Mutational analysis of a minibinder against a Photobacterium phosphoreum glutathione binding-like protein

The starting design is a 64-residue, three-helix minibinder that rests mainly through its first two helices on a glutathione binding-like protein from Photobacterium phosphoreum. All structures, and all gains or losses of binding, are computed rather than measured.

Target: MADKYNDFISNDIISRTKTIEWLFYQASTEGTVFGAYGHFSTYHNDKIIDTYPRERYLKETIIVLNYINSELNNKLFLVENKYSIADIAMFPWIIWIINFYNIEDVIDMSIYSNITDWVARCCARPETIKGLDTYHYLNIKNNQ

Starting design: DRRRREARELFEALKAIYRAQPTGDPGALAGLHIFMALFPKDDDLYPLVEEFIKEVEKAFEKRS

Predicted structure:
Amino acid sequence: MADKYNDFISNDIISRTKTIEWLFYQASTEGTVFGAYGHFSTYHNDKIIDTYPRERYLKETIIVLNYINSELNNKLFLVENKYSIADIAMFPWIIWIINFYNIEDVIDMSIYSNITDWVARCCARPETIKGLDTYHYLNIKNNQ
Amino acid sequence: DRRRREARELFEALKAIYRAQPTGDPGALAGLHIFMALFPKDDDLYPLVEEFIKEVEKAFEKRS
Repeated sequence: MADKYNDFISNDIISRTKTIEWLFYQASTEGTVFGAYGHFSTYHNDKIIDTYPRERYLKETIIVLNYINSELNNKLFLVENKYSIADIAMFPWIIWIINFYNIEDVIDMSIYSNITDWVARCCARPETIKGLDTYHYLNIKNNQ
Repeated sequence: DRRRREARELFEALKAIYRAQPTGDPGALAGLHIFMALFPKDDDLYPLVEEFIKEVEKAFEKRS
């Protein structure tokens, strides 16, 4: 029990500040950009004739991917090389854009090896497997 | 005690992230499910996270 809290909770002010910055980045940038791309590429693409919004958010998606990949350079996780709440907040969107927005049709994700290696590390954890199965369930139901 | 407070802060942040988008944030929702899976069912946080997830699912059921 206590070991799970220690595994995920920052112990110093610098790590906690970095974690909060990542939470803010998820809320202000990752979620909004990836969500907008999905809106114009997947959920409403057949209803929207103008391709400019999809193309704009594809470019912004690439900027976000470049940023995350660069921040993971020589690191196992986003903060202090330790799996933390920053990772929990950030990595599920990567799975979402691949699995549900088919981003690999338009972006060669193999160039983001830091991201793909990081996601694999996060996905190997038992709580991730359990949580992602539930998440996929919910979206499969809603997409039908 | 301190660790529990910090875990509560993460829960509030993930809820806020989810609520910030008009259609919801599937990344933050997945994060909430992963976060809930960290706790045994008798942890005080477990029912709080579970309740929020059920609230979200109920809202999806009302959409047409």

Binder helix 1 runs past target Tyr5, Ile9, Ile85 and Leu23. Helix 2 extends from target Trp93 and Trp96 to Phe8, seating binder Ile34 among target Ile88, Phe91, Glu127 and Thr128. Each mutant is built on, and compared with, the best design so far, termed the incumbent.

Following L14Y/I17V/H33Q/L38R, predicted binding to the target is reduced. Binder Tyr14 makes fuller contact than the leucine did, and Arg38 adds salt bridges to target Asp7 and Glu127. However, Arg38 also lies near target Arg125, and binder Leu10 leaves target Ile85. Repulsion and lost packing may outweigh the gains.

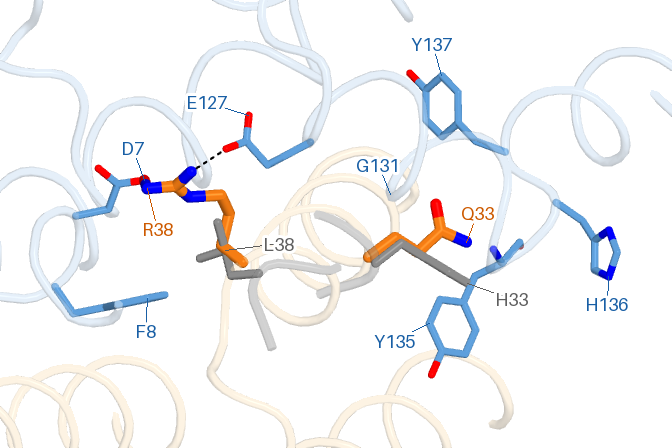
L38R and H33Q near target Asp7, Glu127 and Tyr135, with old side chains gray, new ones orange and target residues blue. In every panel, a dashed line is a polar contact in that particular model; some don't hold up in repeat predictions, and the text doesn't count them.

The modelled complex bearing L10V/I17L/H33Y is likely looser than with the incumbent. Binder residue 17 trades target Ala27 for Phe24, and Tyr33 adds target Gly131 and Tyr135 to the histidine's contact with Thr134. Binder Leu29 and Phe60 both lose target Leu138, a possible source of the decline.

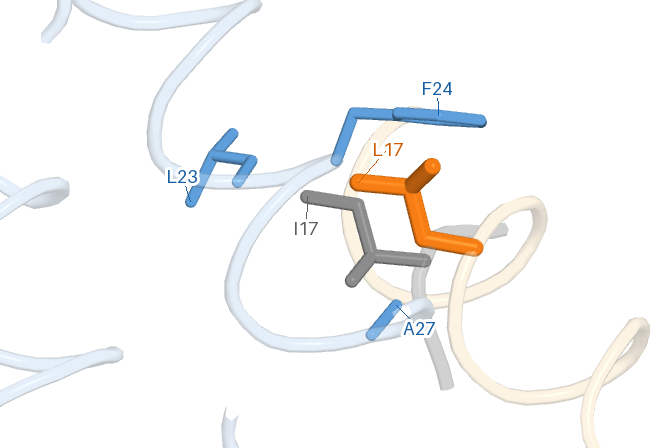
I17L beside target Leu23, Phe24 and Ala27, with the old binder laid onto the new pose.

When R2F/E6P/L29I/F60N is introduced into the incumbent, predicted binding declines. Binder Pro6 cannot keep the glutamate's salt bridge to target Arg16, although binder Glu9 takes it over, and proline may strain helix 1. Binder residues 29 and 60 again give up target Leu138.

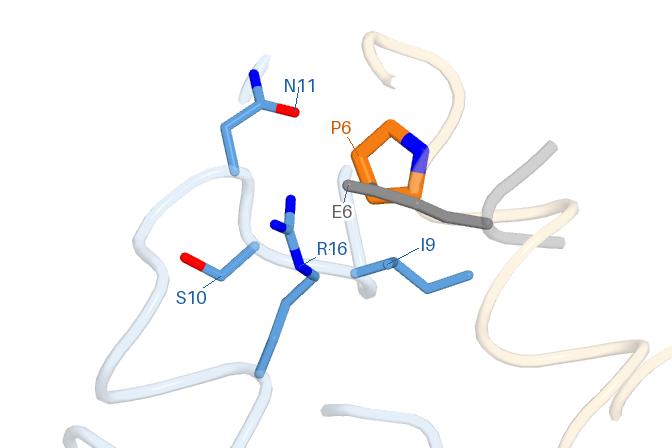
E6P near target Ile9, Ser10 and Arg16.

For R3F/R4F/A7H, the predicted outcome is a large loss of affinity. Binder Arg3 and Ala7 originally lie against target Tyr5, with Arg3 also hydrogen bonding to target Asn6. None of the replacements holds a steady contact and the pose shifts, suggesting that this end of helix 1 helps position the binder.

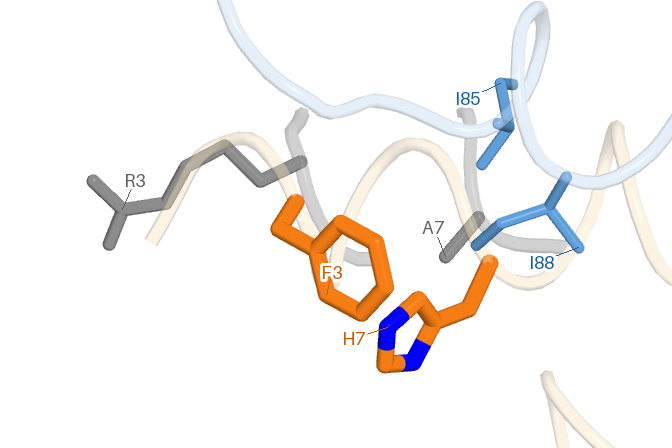
R3F and A7H with target Ile85 and Ile88, the old binder superposed on the new pose.

Following A13M/D25H/L45D, the modelled complex shows impaired binding. Binder Met13 reaches target Ile20, but His25 lacks the aspartate's hydrogen bonds to target Gln26 and Trp93. Asp45 replaces a hydrophobic side chain in binder helix 3 with a charge, which might unsettle the fold.

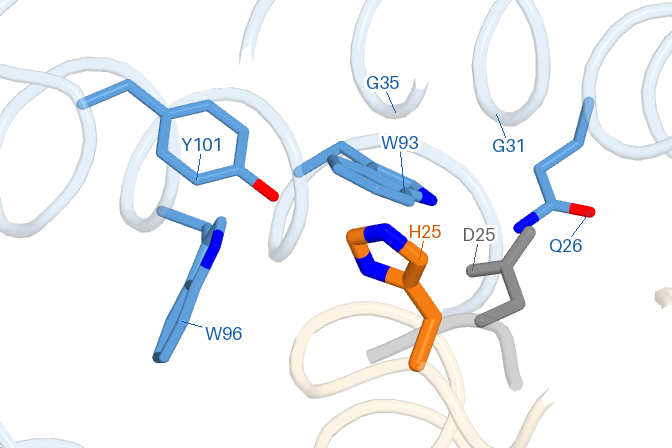
D25H near target Gln26, Trp93 and Trp96.

Per the model, A30Y/G31W/L45M probably lowers affinity sharply. The mutant cannot be placed reliably on the target, so its contacts are unknown. In the incumbent, binder Ala30 sits against target Pro92 and Tyr135 while Gly31 grazes target Ile88 and Pro92, plausibly leaving little room for aromatic rings.

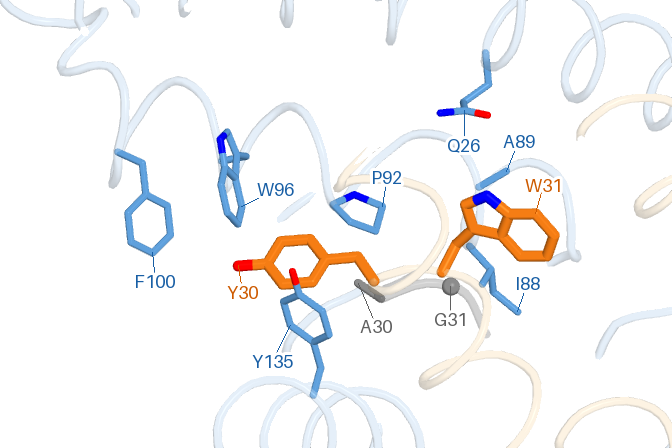
A30Y and G31W with target Ile88, Pro92 and Tyr135.

Following R3Y/E6V/I34L/L38V, predicted binding is greatly reduced, again without a dependable pose. The mutations remove the binder side chains that bond to target Asn6 and Arg16 and reshape those lying on target Ile88, Phe91 and Phe8. No single mutation can be assigned the loss.

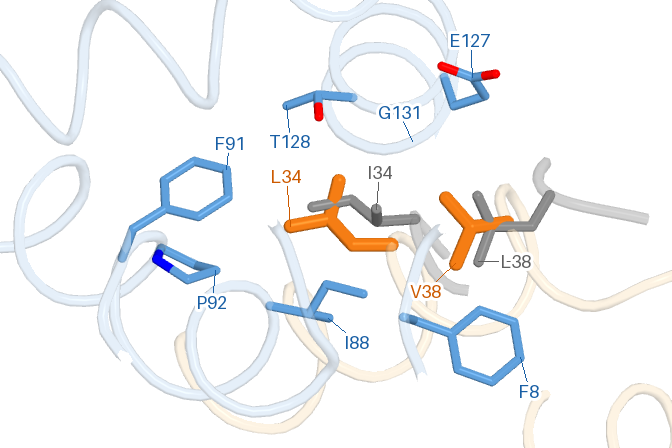
I34L and L38V with target Phe8, Ile88, Phe91 and Glu127.

The computed complex bearing A30F/H33L/F60W is likely much looser than with the incumbent. Binder Phe30 reaches beyond the alanine's partners to target Ile95 and Leu132, while Trp60 exchanges target Leu138 for Ile140. The added contacts do not explain the loss, although crowding at binder position 30 would fit both aromatic replacements.

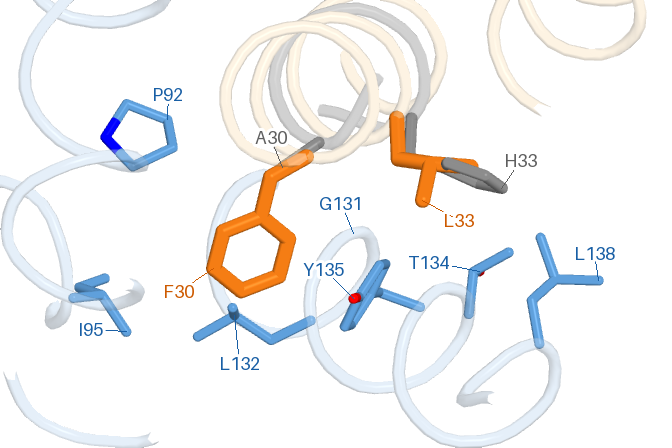
A30F and H33L among target Pro92, Ile95, Tyr135 and Leu138.

When L10A/A13L/G27V is introduced, predicted binding improves greatly, and this mutant becomes the incumbent. Binder Val27 rests on target Pro92, Trp93 and Trp96, a surface glycine hardly reached. Binder Leu13 engages target Leu23 and Ile85, while the smaller Ala10 keeps Ile85 and adds target Phe8. Better hydrophobic fit across both helices probably outweighs the loss of binder Asp25's hydrogen bonds, although the individual contributions are unresolved.

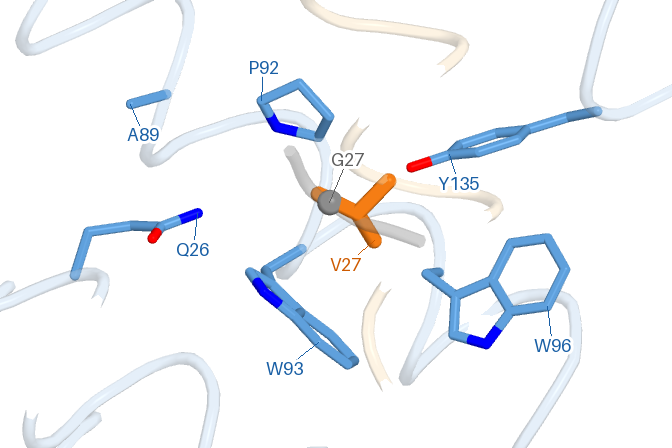
G27V beside target Pro92, Trp93 and Trp96.

For E6M/I17E/L29Q/D43N, the prediction is a loss of affinity. Binder Glu17 gains a hydrogen bond to the backbone of target Ala27, but puts a carboxylate against target Leu23, where isoleucine offered a nonpolar surface. Binder Leu13 also loses Leu23, so poorer packing on this patch may contribute.

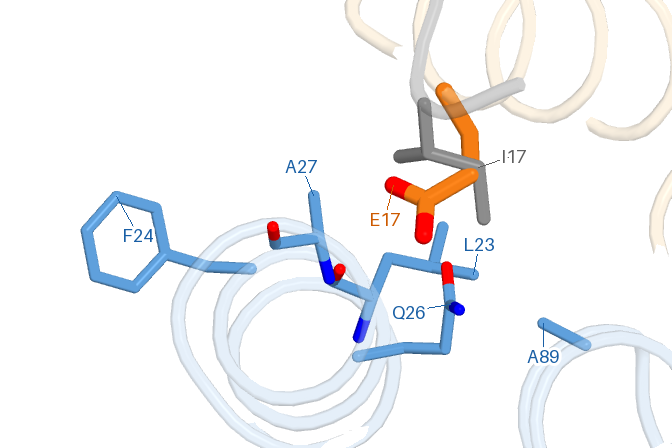
I17E near target Leu23, Gln26 and Ala27.

Following E6K/D25E/A37G/L38E, the modelled complex shows improved binding, and these mutations are carried forward. Binder residue 6, formerly resting on target Ile9, now hydrogen bonds to its backbone and to target Asn11. Binder Glu38 keeps the leucine's contacts with target Phe8 and Glu127 and adds a salt bridge to Arg125. These polar links may offset the like charge of Glu127 and the reduced contact at binder Gly37. Binder Glu25 has no steady partner.

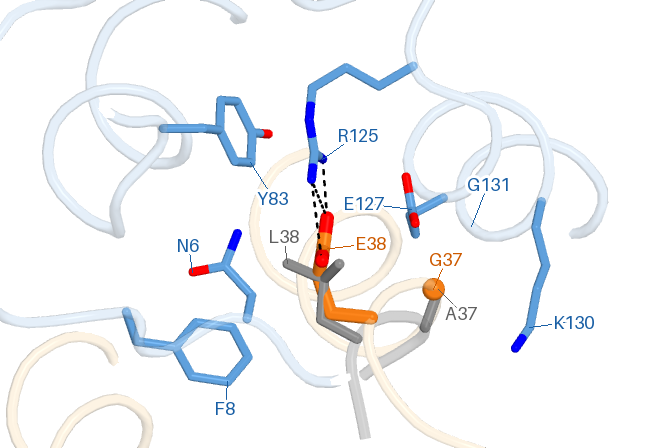
L38E and A37G near target Phe8, Arg125, Glu127 and Lys130.

Per the model, K6Y/F35I/E38F/D43E probably lowers affinity relative to the new incumbent. Binder Phe38 spreads onto target Lys4, Asp7 and Tyr83 but forfeits the Arg125 salt bridge, and binder Tyr6 lacks the lysine's hydrogen bonds. Broader packing and a hydrogen bond from binder Glu43 to target Tyr5 apparently fail to compensate.

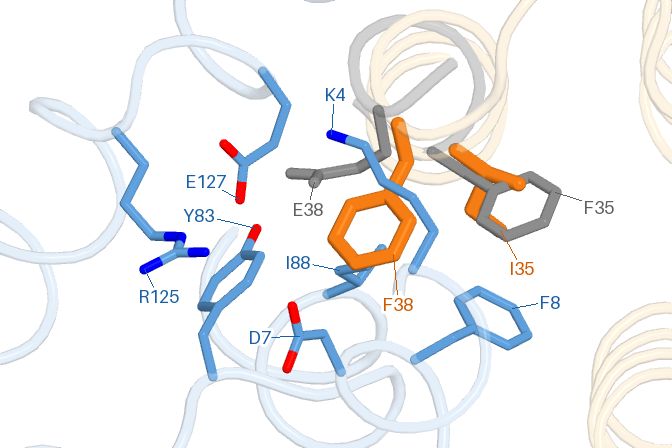
E38F and F35I among target Phe8, Tyr83, Ile88 and Arg125.

Following A10S/L14V/F35V/G37S, predicted binding is strongly reduced. Binder Val35 falls short of the phenylalanine's packing on target Phe8 and Ile88. Binder Ser10 and Ala7 also lose Phe8, so uncovering this aromatic residue is a plausible cause. Binder positions 14 and 37 keep the same neighbours.

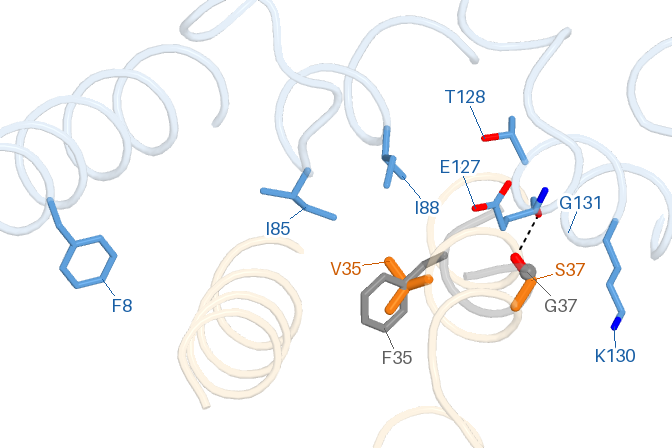
G37S and F35V with target Phe8, Ile88 and Glu127.

The modelled complex bearing I17V/H33Y/M36R is likely looser than with the incumbent. Binder Tyr33 keeps target Tyr135 but loses the histidine's hydrogen bond and packing with Thr134. Because binder Arg36 forms new hydrogen bonds to target Thr134 and Gly131, and Val17 still meets target Leu23, the contacts only partly explain the result.

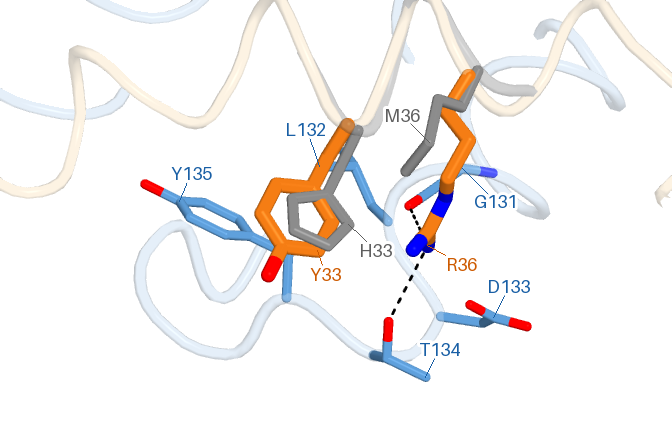
H33Y and M36R near target Gly131, Thr134 and Tyr135.

When A10L/Q21H/P26F/L29F is introduced, predicted binding declines steeply. Binder His21 loses the glutamine's hydrogen bond to target Gln26, and Phe26 loses the proline's contact with target Tyr137 and backbone hydrogen bond to Tyr135. With binder Leu10 restored, Leu13 leaves target Ile85, suggesting that the leucines compete for space.

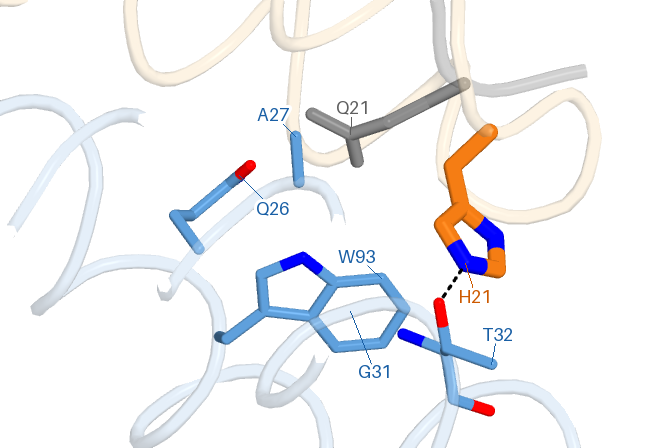
Q21H beside target Gln26, Ala27, Gly31 and Thr32.

For F35W/E38K/F39L/F60Y, a large loss of affinity is predicted. Binder Lys38 pairs with target Glu127 but faces Arg125 with a like charge, probably an unfavorable exchange, as with arginine earlier. Binder Trp35 also loses target Ile88, Leu39 releases target Phe8 and Lys130, and Tyr60 leaves target Tyr137.

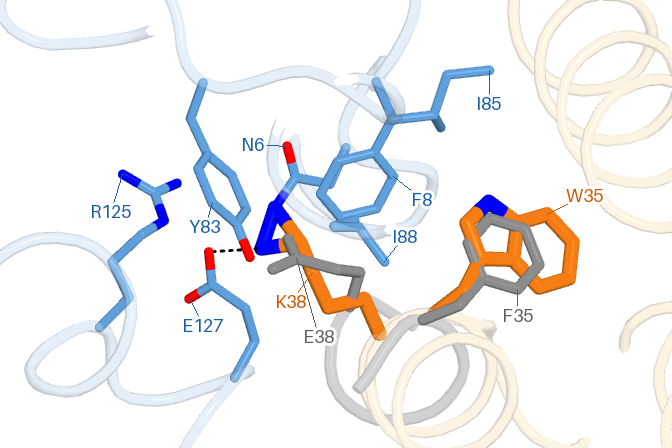
E38K and F35W among target Phe8, Ile88, Arg125 and Glu127.

Following E9D/G31F/I34R, the computed complex shows severely impaired binding and adopts a different pose. Binder Arg34 abandons the isoleucine's largely hydrophobic pocket for target Thr32 and Trp93, Phe31 lands on target Pro92, Trp93 and Trp96, and Asp9 loses the salt bridge to target Arg16. Charge and bulk on this face of helix 2 appear incompatible with the original seating.

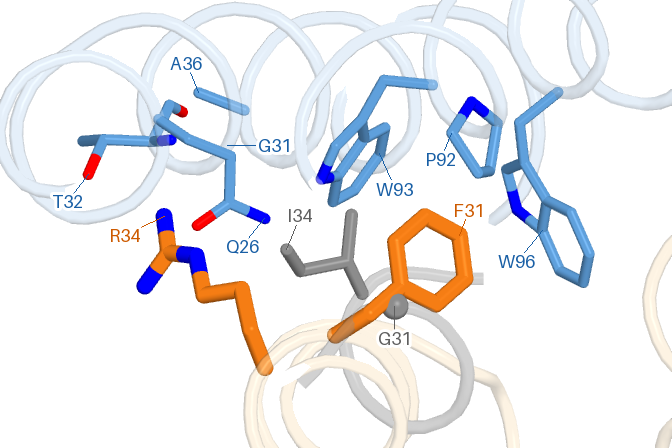
I34R and G31F near target Thr32, Pro92, Trp93 and Trp96, with the old binder overlaid on the new pose.

Per the model, L14V/V27Y/E38M probably lowers affinity substantially. Binder Tyr27 retains target Trp93 but loses Pro92 and Trp96, suggesting that it is too large for the valine's site. Binder Met38 adds packing on target Asn6, Tyr83 and Ile88 at the cost of the Arg125 salt bridge.

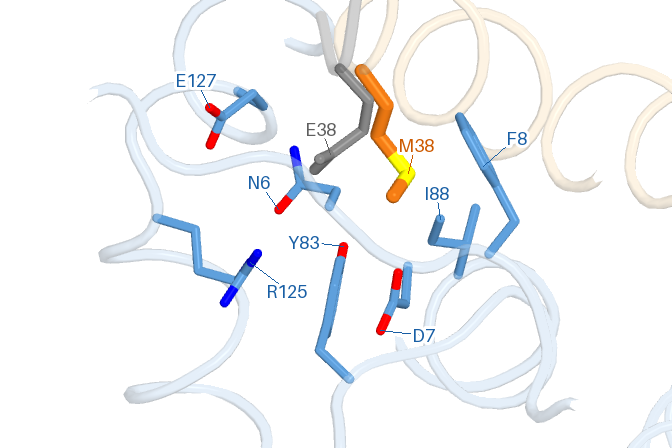
E38M among target Phe8, Tyr83, Ile88 and Arg125.

The best design overall combines L10A/A13L/G27V with E6K/D25E/A37G/L38E. It has a confidently modelled interface and is predicted to bind far better than the starting design.

Final design: DRRRRKAREAFELLKAIYRAQPTGEPVALAGLHIFMGEFPKDDDLYPLVEEFIKEVEKAFEKRS

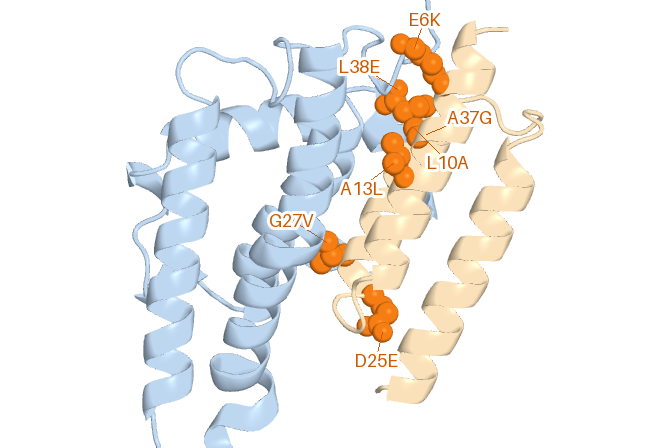
The final complex, with the target pale blue, the binder pale orange and side chains that differ from the start as orange spheres.

The predictions favor a closely fitted hydrophobic interface with polar links at its edges, although every positional preference is inferred from grouped mutations. On binder helix 2, they favor a compact nonpolar Val27 against target Pro92, Trp93 and Trp96, Ile34 in the pocket of target Ile88, Phe91, Thr128 and Leu132, and Phe35, with nearby Phe39, covering target Phe8. On binder helix 1, they favor a small Ala10 alongside aliphatic Leu13, Leu14 and Ile17, together spanning target Ile85 and Leu23.

At the edges, the favored pairings are binder Lys6 with target Asn11 and the Ile9 backbone, binder Glu9 with target Arg16, binder Gln21 with target Gln26, binder His33 with target Thr134, and binder Glu38 with target Arg125. The predictions disfavor designs with aromatic residues at binder positions 27, 30 or 31, charge at 17 or 34, a positive residue at 38, or a small one at 35. Additional contacts offer little predicted benefit when they come at the expense of this fit.